# A nanobody against a DUF59 protein

The target is a DUF59-containing protein from a mine drainage metagenome, or possibly one domain of it.

Target sequence: MNIVDLGLIYGFEWKGDDVTLHMTLTAPGCPVAGILAEEVKAAIEKVPTVRAATVDLVWEPPWTPDRMSEFAKRQFGYM

Starting nanobody, numbered sequentially along the chain: QVQLVESGGGLVQAGGSLRLSCVVSGSVSSFYVTGWYRQAPGKQRELVAAILGDRYPSYVDSVKGRFTISKDNAKKTVYLQMNSLKPEDTADYFCNLVDLLPGGENVWGQGTQVTVSS

Predicted structure:
Amino acid sequence: MNIVDLGLIYGFEWKGDDVTLHMTLTAPGCPVAGILAEEVKAAIEKVPTVRAATVDLVWEPPWTPDRMSEFAKRQFGYM
Amino acid sequence: QVQLVESGGGLVQAGGSLRLSCVVSGSVSSFYVTGWYRQAPGKQRELVAAILGDRYPSYVDSVKGRFTISKDNAKKTVYLQMNSLKPEDTADYFCNLVDLLPGGENVWGQGTQVTVSS
Repeated sequence: MNIVDLGLIYGFEWKGDDVTLHMTLTAPGCPVAGILAEEVKAAIEKVPTVRAATVDLVWEPPWTPDRMSEFAKRQFGYM
Repeated sequence: QVQLVESGGGLVQAGGSLRLSCVVSGSVSSFYVTGWYRQAPGKQRELVAAILGDRYPSYVDSVKGRFTISKDNAKKTVYLQMNSLKPEDTADYFCNLVDLLPGGENVWGQGTQVTVSS
């Protein structure tokens, strides 16, 4: 299960050689938020022609289970 | 051992359209970026369009409104629909996939040539 299936991505923007990923977490105050953000940043920086990636943690709108993919909803029993 | 195979290139007159296909084979996560890149003679390879997973596309300004990147999950195929082609679009076009999970691969296809005549 990954952050796409969980519906954590709010946006993905490419401007020149710079990339911004807008993402959220299932709950505010997650103690590993910074670690996750740095791991995702490093991964996006492997994409050819990317010079720098920014992971922008956003809290509005708040995440809800309705944002999960159909696959993820079945795995967690929301459907 | 992800592999990418491009097709759909060819010769077309200015104003015409082509659809490029990139067939993905092998095992890949759902957390990846697929991109179309192009390289004209004497120039560096440059991004044209990219898509995160199957639903977050992004485009360089020069192709915005003319090109559309999309994915068909059933066919494991990433498309680049190119409309209103210009001679400046002439290049070799390459598909790239980067699996964003730890240990994930960065894979290129062999390329497909697009030539736009005036």

The structures and all effects on binding are computed predictions, presumably reasonable, but none has been measured.

## The CDRs around target F12 and V47

The first variant is L52->I + V98->M. In the starting binder, CDR2's L52 rests on the target's F12, and CDR3's V98 on the target's V47. The variant comes out behind in the prediction, so the starting design remains the current lead. Both new side chains reach further: I52 adds target V4 and I9, and M98 adds K46 and P48. But binder Y56 loses F12, suggesting that the extra reach disturbs the neighbouring fit.

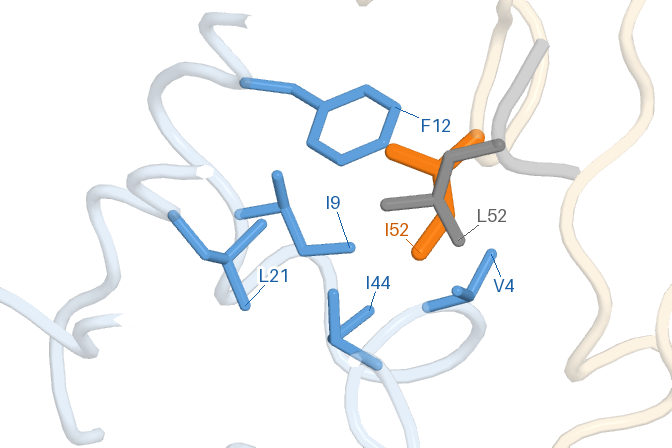
L52->I near target V4, I9 and F12, with the old side chain gray, the new one orange and target residues blue. Throughout, dashed lines are the polar contacts of just the one model drawn; a bond that most other predictions lack is treated as absent in the text.

F31->Y + L100->A changes a CDR1 ring lying against target N2, I3 and V4, and a CDR3 leucine covering the target's helical A43 and I44. The pair is predicted to bind worse. Y31 loses V4, A100 falls short of I44, and binder S30 drops its hydrogen bond to target D5. Reduced hydrophobic coverage at either site could be responsible.

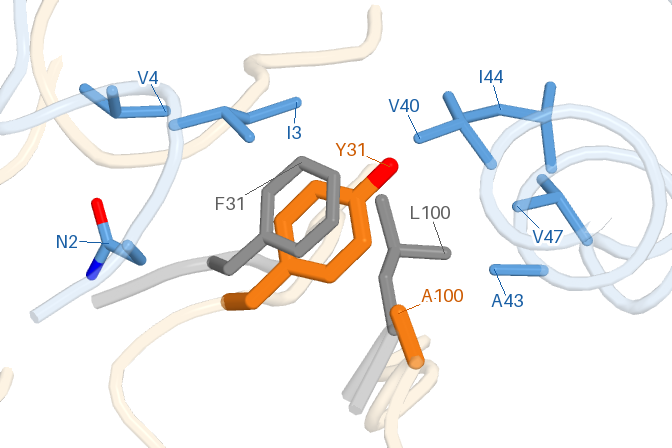
F31->Y + L100->A with target N2, I3, V4, A43 and I44.

L52->V shortens the side chain facing target F12, with no other mutation. The modelled interface deteriorates sharply, and the binder can no longer be placed reliably. Valine is still hydrophobic, but it is shorter and branches next to the backbone, so leucine's shape probably matters.

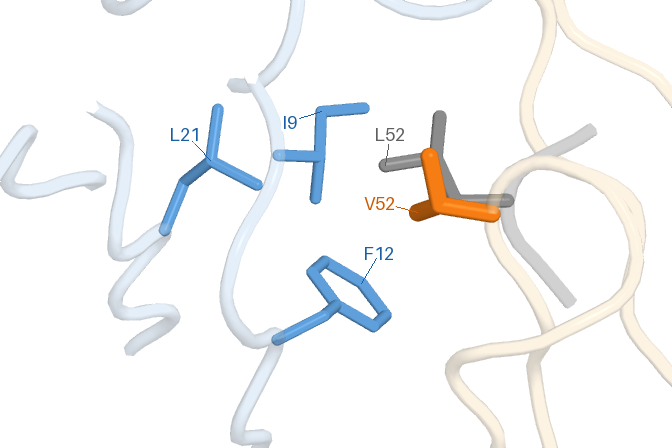
L52->V beside target I9, F12 and L21.

L52->H + L100->Y puts rings in place of the leucines touching target F12 and A43/I44, respectively. This is a much poorer predicted binder, with no dependable binding geometry. Either ring may be too bulky or polar for its site.

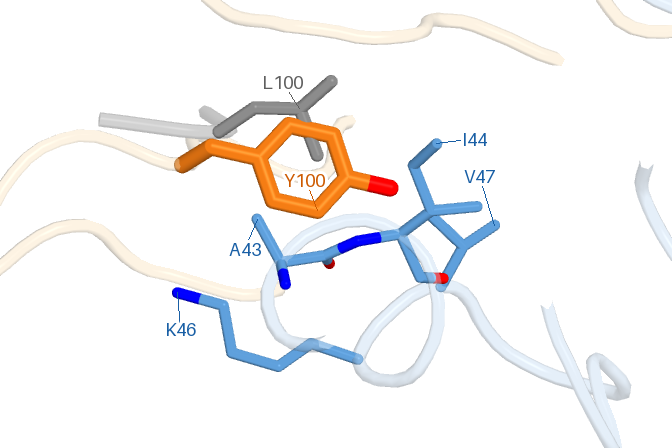
L100->Y near target A43, I44, K46 and V47, with the variant superimposed on the earlier design's pose.

V98->A trims the CDR3 side chain lying against target V47. Predicted binding is about the same, and the current lead stays. Alanine still reaches V47, while binder N106 picks up P48 and a hydrogen bond to the K46 backbone. These gains may offset losses in CDR1, including the bond from binder S30 to target D5.

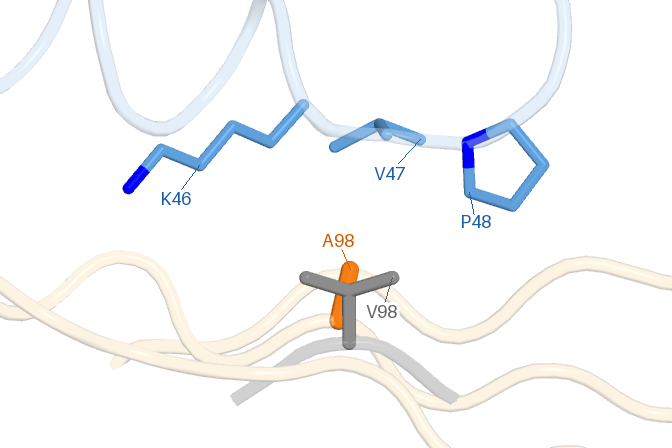
V98->A beside target K46, V47 and P48.

Y56->F + S58->Y alters the CDR2 edge. Binder Y56 touches target I9 and F12 and hydrogen-bonds to the I9 backbone, while S58 bonds to the W14 backbone. The modelled interaction hardly changes, and neither mutation is kept. F56 spreads along the target from I9 to F12, and Y58 leans on W14. Both backbone bonds disappear, so added packing seems to compensate for lost polar contacts.

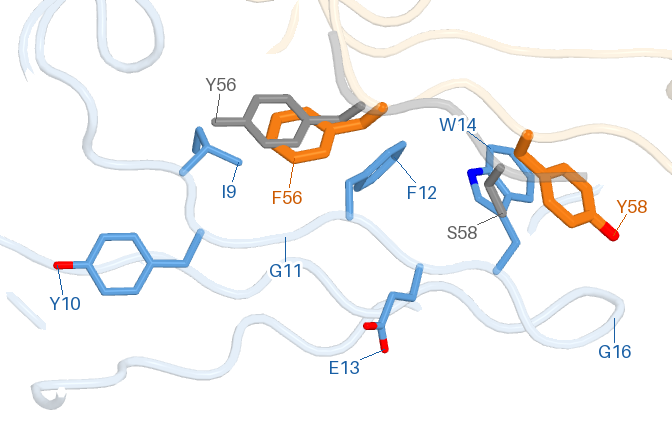
Y56->F + S58->Y along target I9 to W14.

## The rim and centre of the interface

Y32->S replaces a CDR1 tyrosine that has no consistent contact with the target. The variant comes out ahead in the prediction and becomes the current lead. Serine makes no steady contact either, but its neighbour F31 now reaches target V40. Removing the bulky ring may let the loop settle differently, an indirect effect that the contacts alone cannot establish.

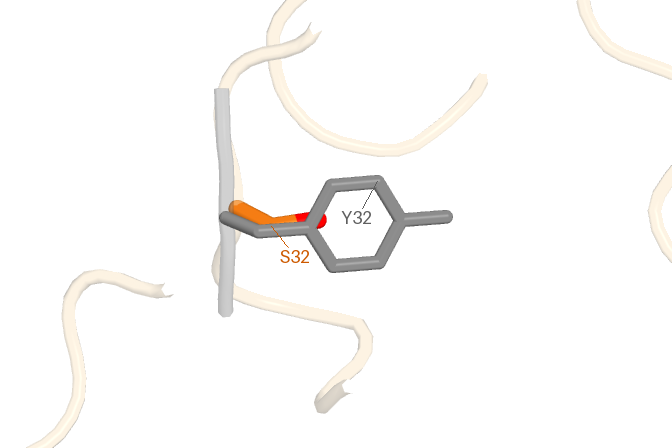
Y32->S, with no target residue close enough to be drawn.

On that background comes Y56->H + L101->D. Binder Y56 here touches target I9, G11 and F12 and bonds to the I9 backbone, while CDR3's L101 only grazes target N2. The modelled interface improves, and both mutations join S32 in the current lead. H56 retains only I9, and D101 remains peripheral, but binder S29 gains a hydrogen bond to N2 and L52 now reaches I9. The smaller ring may help CDR2 settle, or aspartate may suit the rim better than leucine; the pair does not separate these possibilities.

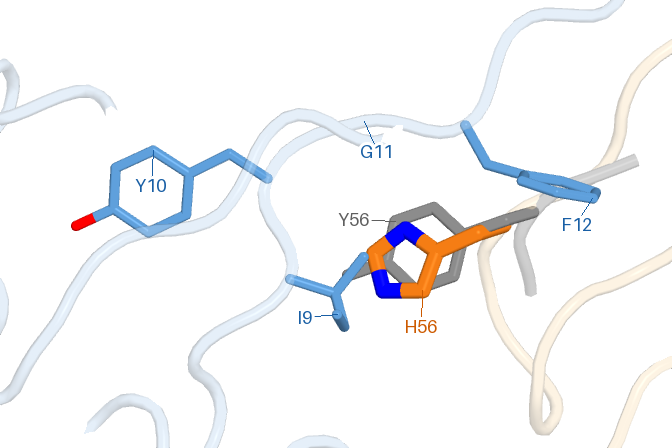
Y56->H beside target I9, Y10, G11 and F12.

L52->D introduces a charge where the binder's leucine now contacts both I9 and F12 of the target. Predicted binding is far worse, and no convincing complex emerges. A carboxylate among these nonpolar side chains would have to shed water without finding a partner, which is a likely cause.

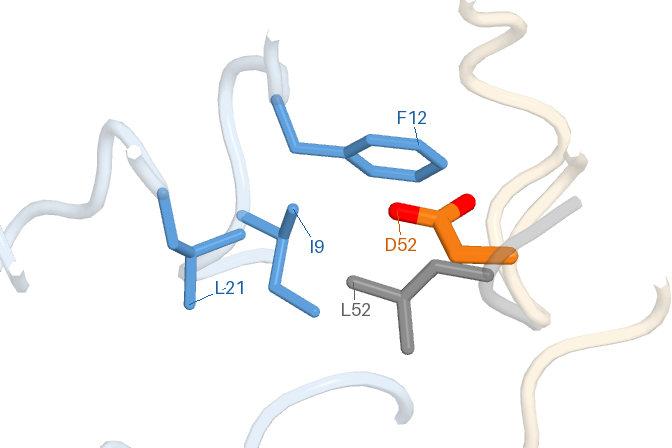
L52->D near target I9, F12 and L21.

L52->Y + H56->M changes that same leucine and the histidine resting on target I9. The modelled interaction gets much weaker. Y52 still touches I9 and F12, and M56 extends to G11 and F12, yet binder S30 loses its bond to target D5 and F31 loses N2. The larger ring may displace the binder enough to loosen CDR1, though methionine could contribute.

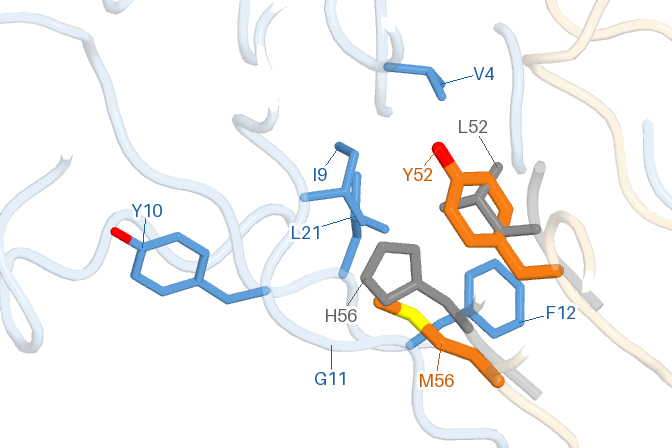
L52->Y + H56->M with target V4 and I9 to F12.

## CDR1 and its neighbours near target N2 to D5

In F31->T + D101->S, the binder gives up a ring touching target N2, I3, V4 and V40, and an aspartate that just brushes N2. The result is a poorer predicted binder. T31 keeps the first three neighbours and hydrogen-bonds to N2, but cannot reach V40. Binder S29 loses its own bond to N2, and S101 has no lasting contact. The new bond may simply replace the old one, leaving the lost packing uncompensated.

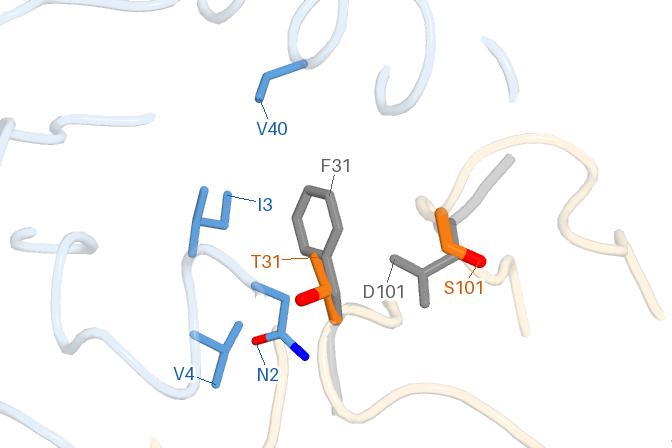
F31->T + D101->S with target N2, I3, V4 and V40.

S30->A + L100->V removes the binder hydroxyl that bonds to target N2 and D5 and shortens the leucine over target A43 and I44. It comes out far behind in the prediction. A30 offers only a nonpolar contact with V4, binder S29 lets go of N2, and V100 loses I44. Weakening two separate parts of the interface plausibly explains the large drop, although their shares are unknown.

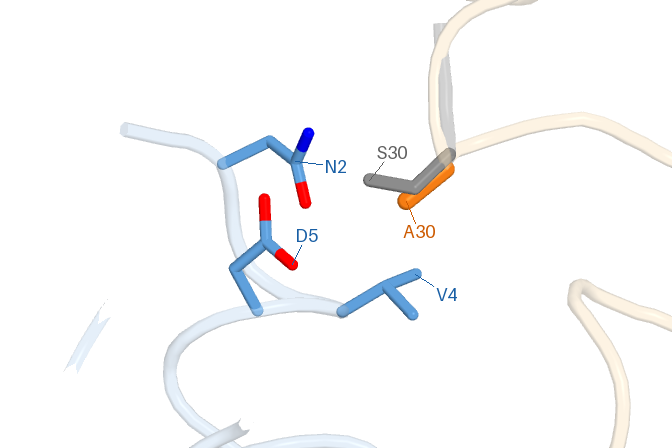
S30->A beside target N2, V4 and D5.

V33->F + L52->K changes a CDR1 valine touching target F12 and V47, together with the leucine against I9 and F12. The modelled interface deteriorates severely, leaving the binder's placement uncertain. Phenylalanine may crowd this hydrophobic patch while lysine brings a charge into it, and either might be enough.

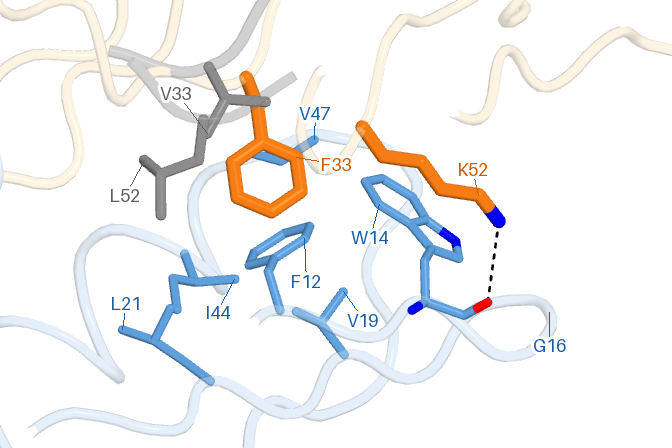
V33->F + L52->K amid target F12, W14, L21, I44 and V47.

G53->L + P57->R replaces two CDR2 residues with only glancing contacts, to target V4 and F12 respectively. The pair is predicted to bind much worse. L53 engages V4 and I9, while R57 finds no regular partner. Meanwhile binder L52 loses I9, V33 loses F12, and S30 loses its bond to D5. Glycine and proline have distinctive backbone preferences, so replacing them may reshape the loop; L53 may also compete with L52 for space.

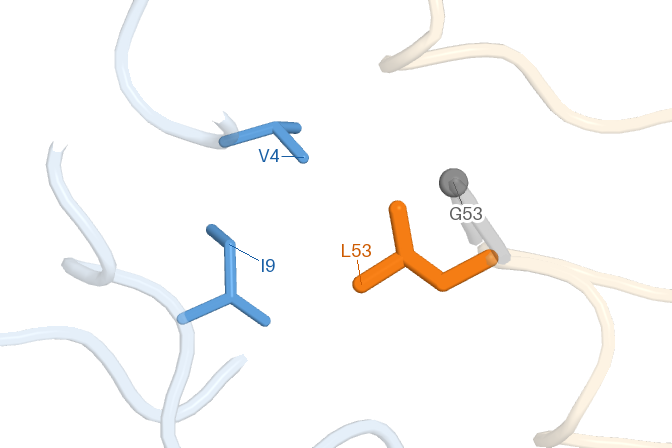
G53->L beside target V4 and I9.

S30->W exchanges the serine bonded to target N2 and D5 for a large aromatic residue. On its own, this makes the modelled interaction far weaker. Tryptophan merely skims N2, V4 and D5, and its binder neighbours suffer too: S29 loses its bond to N2, and F31 loses V4. The site appears to need a small hydrogen-bonding group that lets the loop approach closely.

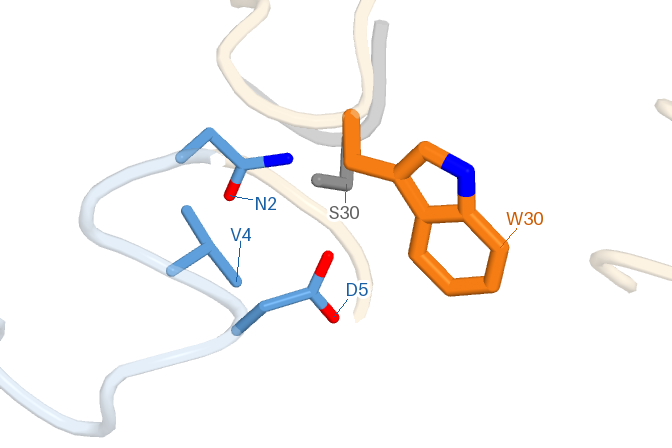
S30->W beside target N2, V4 and D5.

## CDR2 along the target's strand

H56->F + S58->E changes the binder histidine on target I9 and the serine that touches F12 and bonds to the W14 backbone. The prediction is essentially level with the current lead, which is retained. F56 covers I9 through F12, and E58 lies along F12, E13 and W14 while preserving the backbone bond. Binder V33 loses F12, however. As with the earlier pair here, this edge seems to accept larger side chains without rewarding them.

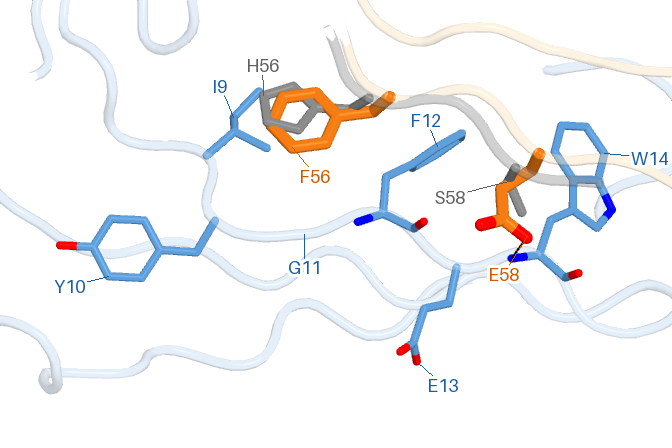
H56->F + S58->E along target I9 to W14.

I51->R replaces a CDR2 isoleucine that has only marginal contact with target F12. Predicted binding gets worse. Arginine is equally marginal, and although binder R55 and H56 gain hydrogen bonds to the target backbone, CDR1 loosens: S29 loses N2, and F31 loses V4 and V40. Isoleucine here usually points into the nanobody's own fold, so the effect probably comes through loop positioning.

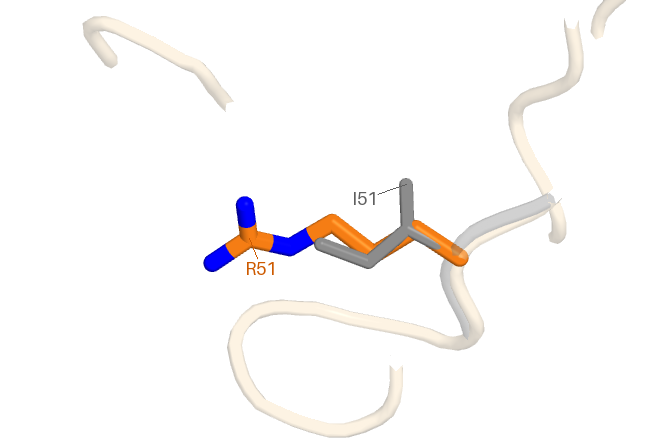
I51->R, with no target residue near enough to be shown.

S30->D + A50->S changes the binder serine bonded to target N2 and D5, and a CDR2 alanine nestled against target F12 and W14. This variant comes out behind in the prediction and is set aside. D30 places a negative charge near D5, where repulsion is likely. S50 hydrogen-bonds to W14 but gives up the packing, and binder S58 loses both F12 and its W14 backbone bond. Either mutation could account for the decline.

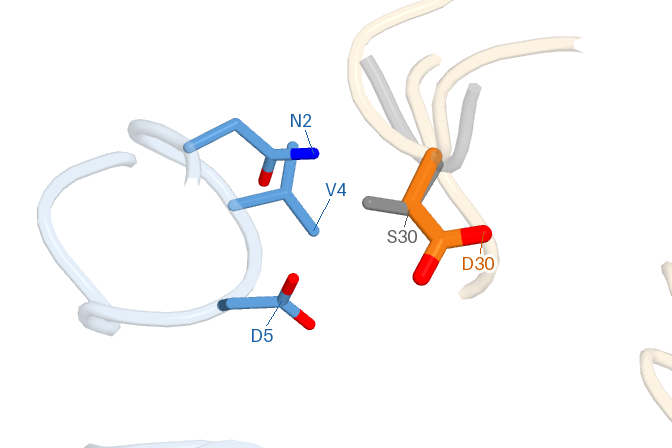
S30->D beside target N2, V4 and D5.

## The complex as a whole

The best design of the run carries Y32->S + Y56->H + L101->D. It is predicted to bind far better than the start, and its interface is modelled with confidence.

Final sequence: QVQLVESGGGLVQAGGSLRLSCVVSGSVSSFSVTGWYRQAPGKQRELVAAILGDRHPSYVDSVKGRFTISKDNAKKTVYLQMNSLKPEDTADYFCNLVDLDPGGENVWGQGTQVTVSS

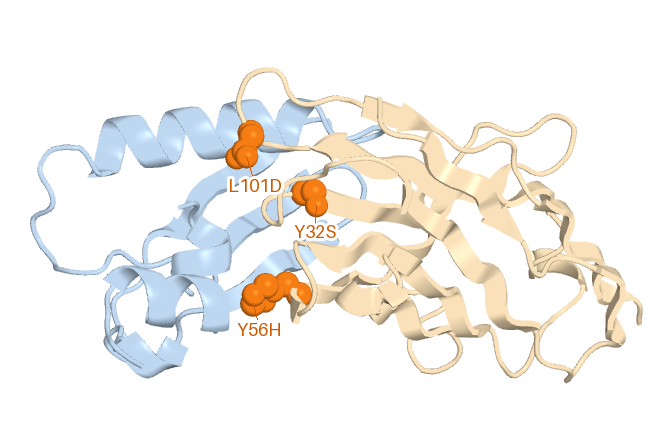
The final complex, with the target pale blue, the binder pale orange and side chains that differ from the start as orange spheres.

## What this target wants

The predictions favor closely fitted hydrophobic side chains against target I9, F12, W14 and V47. Binder L52 is the clearest case: valine and aspartate each cause a large predicted loss alone, and every pair that replaces it also falls behind. Small nonpolar V33 and A50 complete this patch. The binder's framework L47 covers target W14, while Y37, W108 and CDR3's N96 surround target P48, though none of these four was varied.

At target N2 and D5, the predictions favor small, neutral hydrogen-bonding residues, as binder S29 and S30 provide. Binder F31 supplies a ring that spans to target V40, and L100 has the length to reach I44. Support for those two comes only from paired mutations.

Binder positions 56, 58 and 98 look more tolerant. The predicted gains come from a small residue at 32 and from H56 together with D101, none of which enlarges its own contact with the target. The models argue against charge or altered shape at 52, bulk or negative charge at 30, and disturbing I51 or the G53/P57 pair, which probably hold CDR2 in shape. Extra contacts at a mutated residue are no reliable gain when its neighbours lose theirs.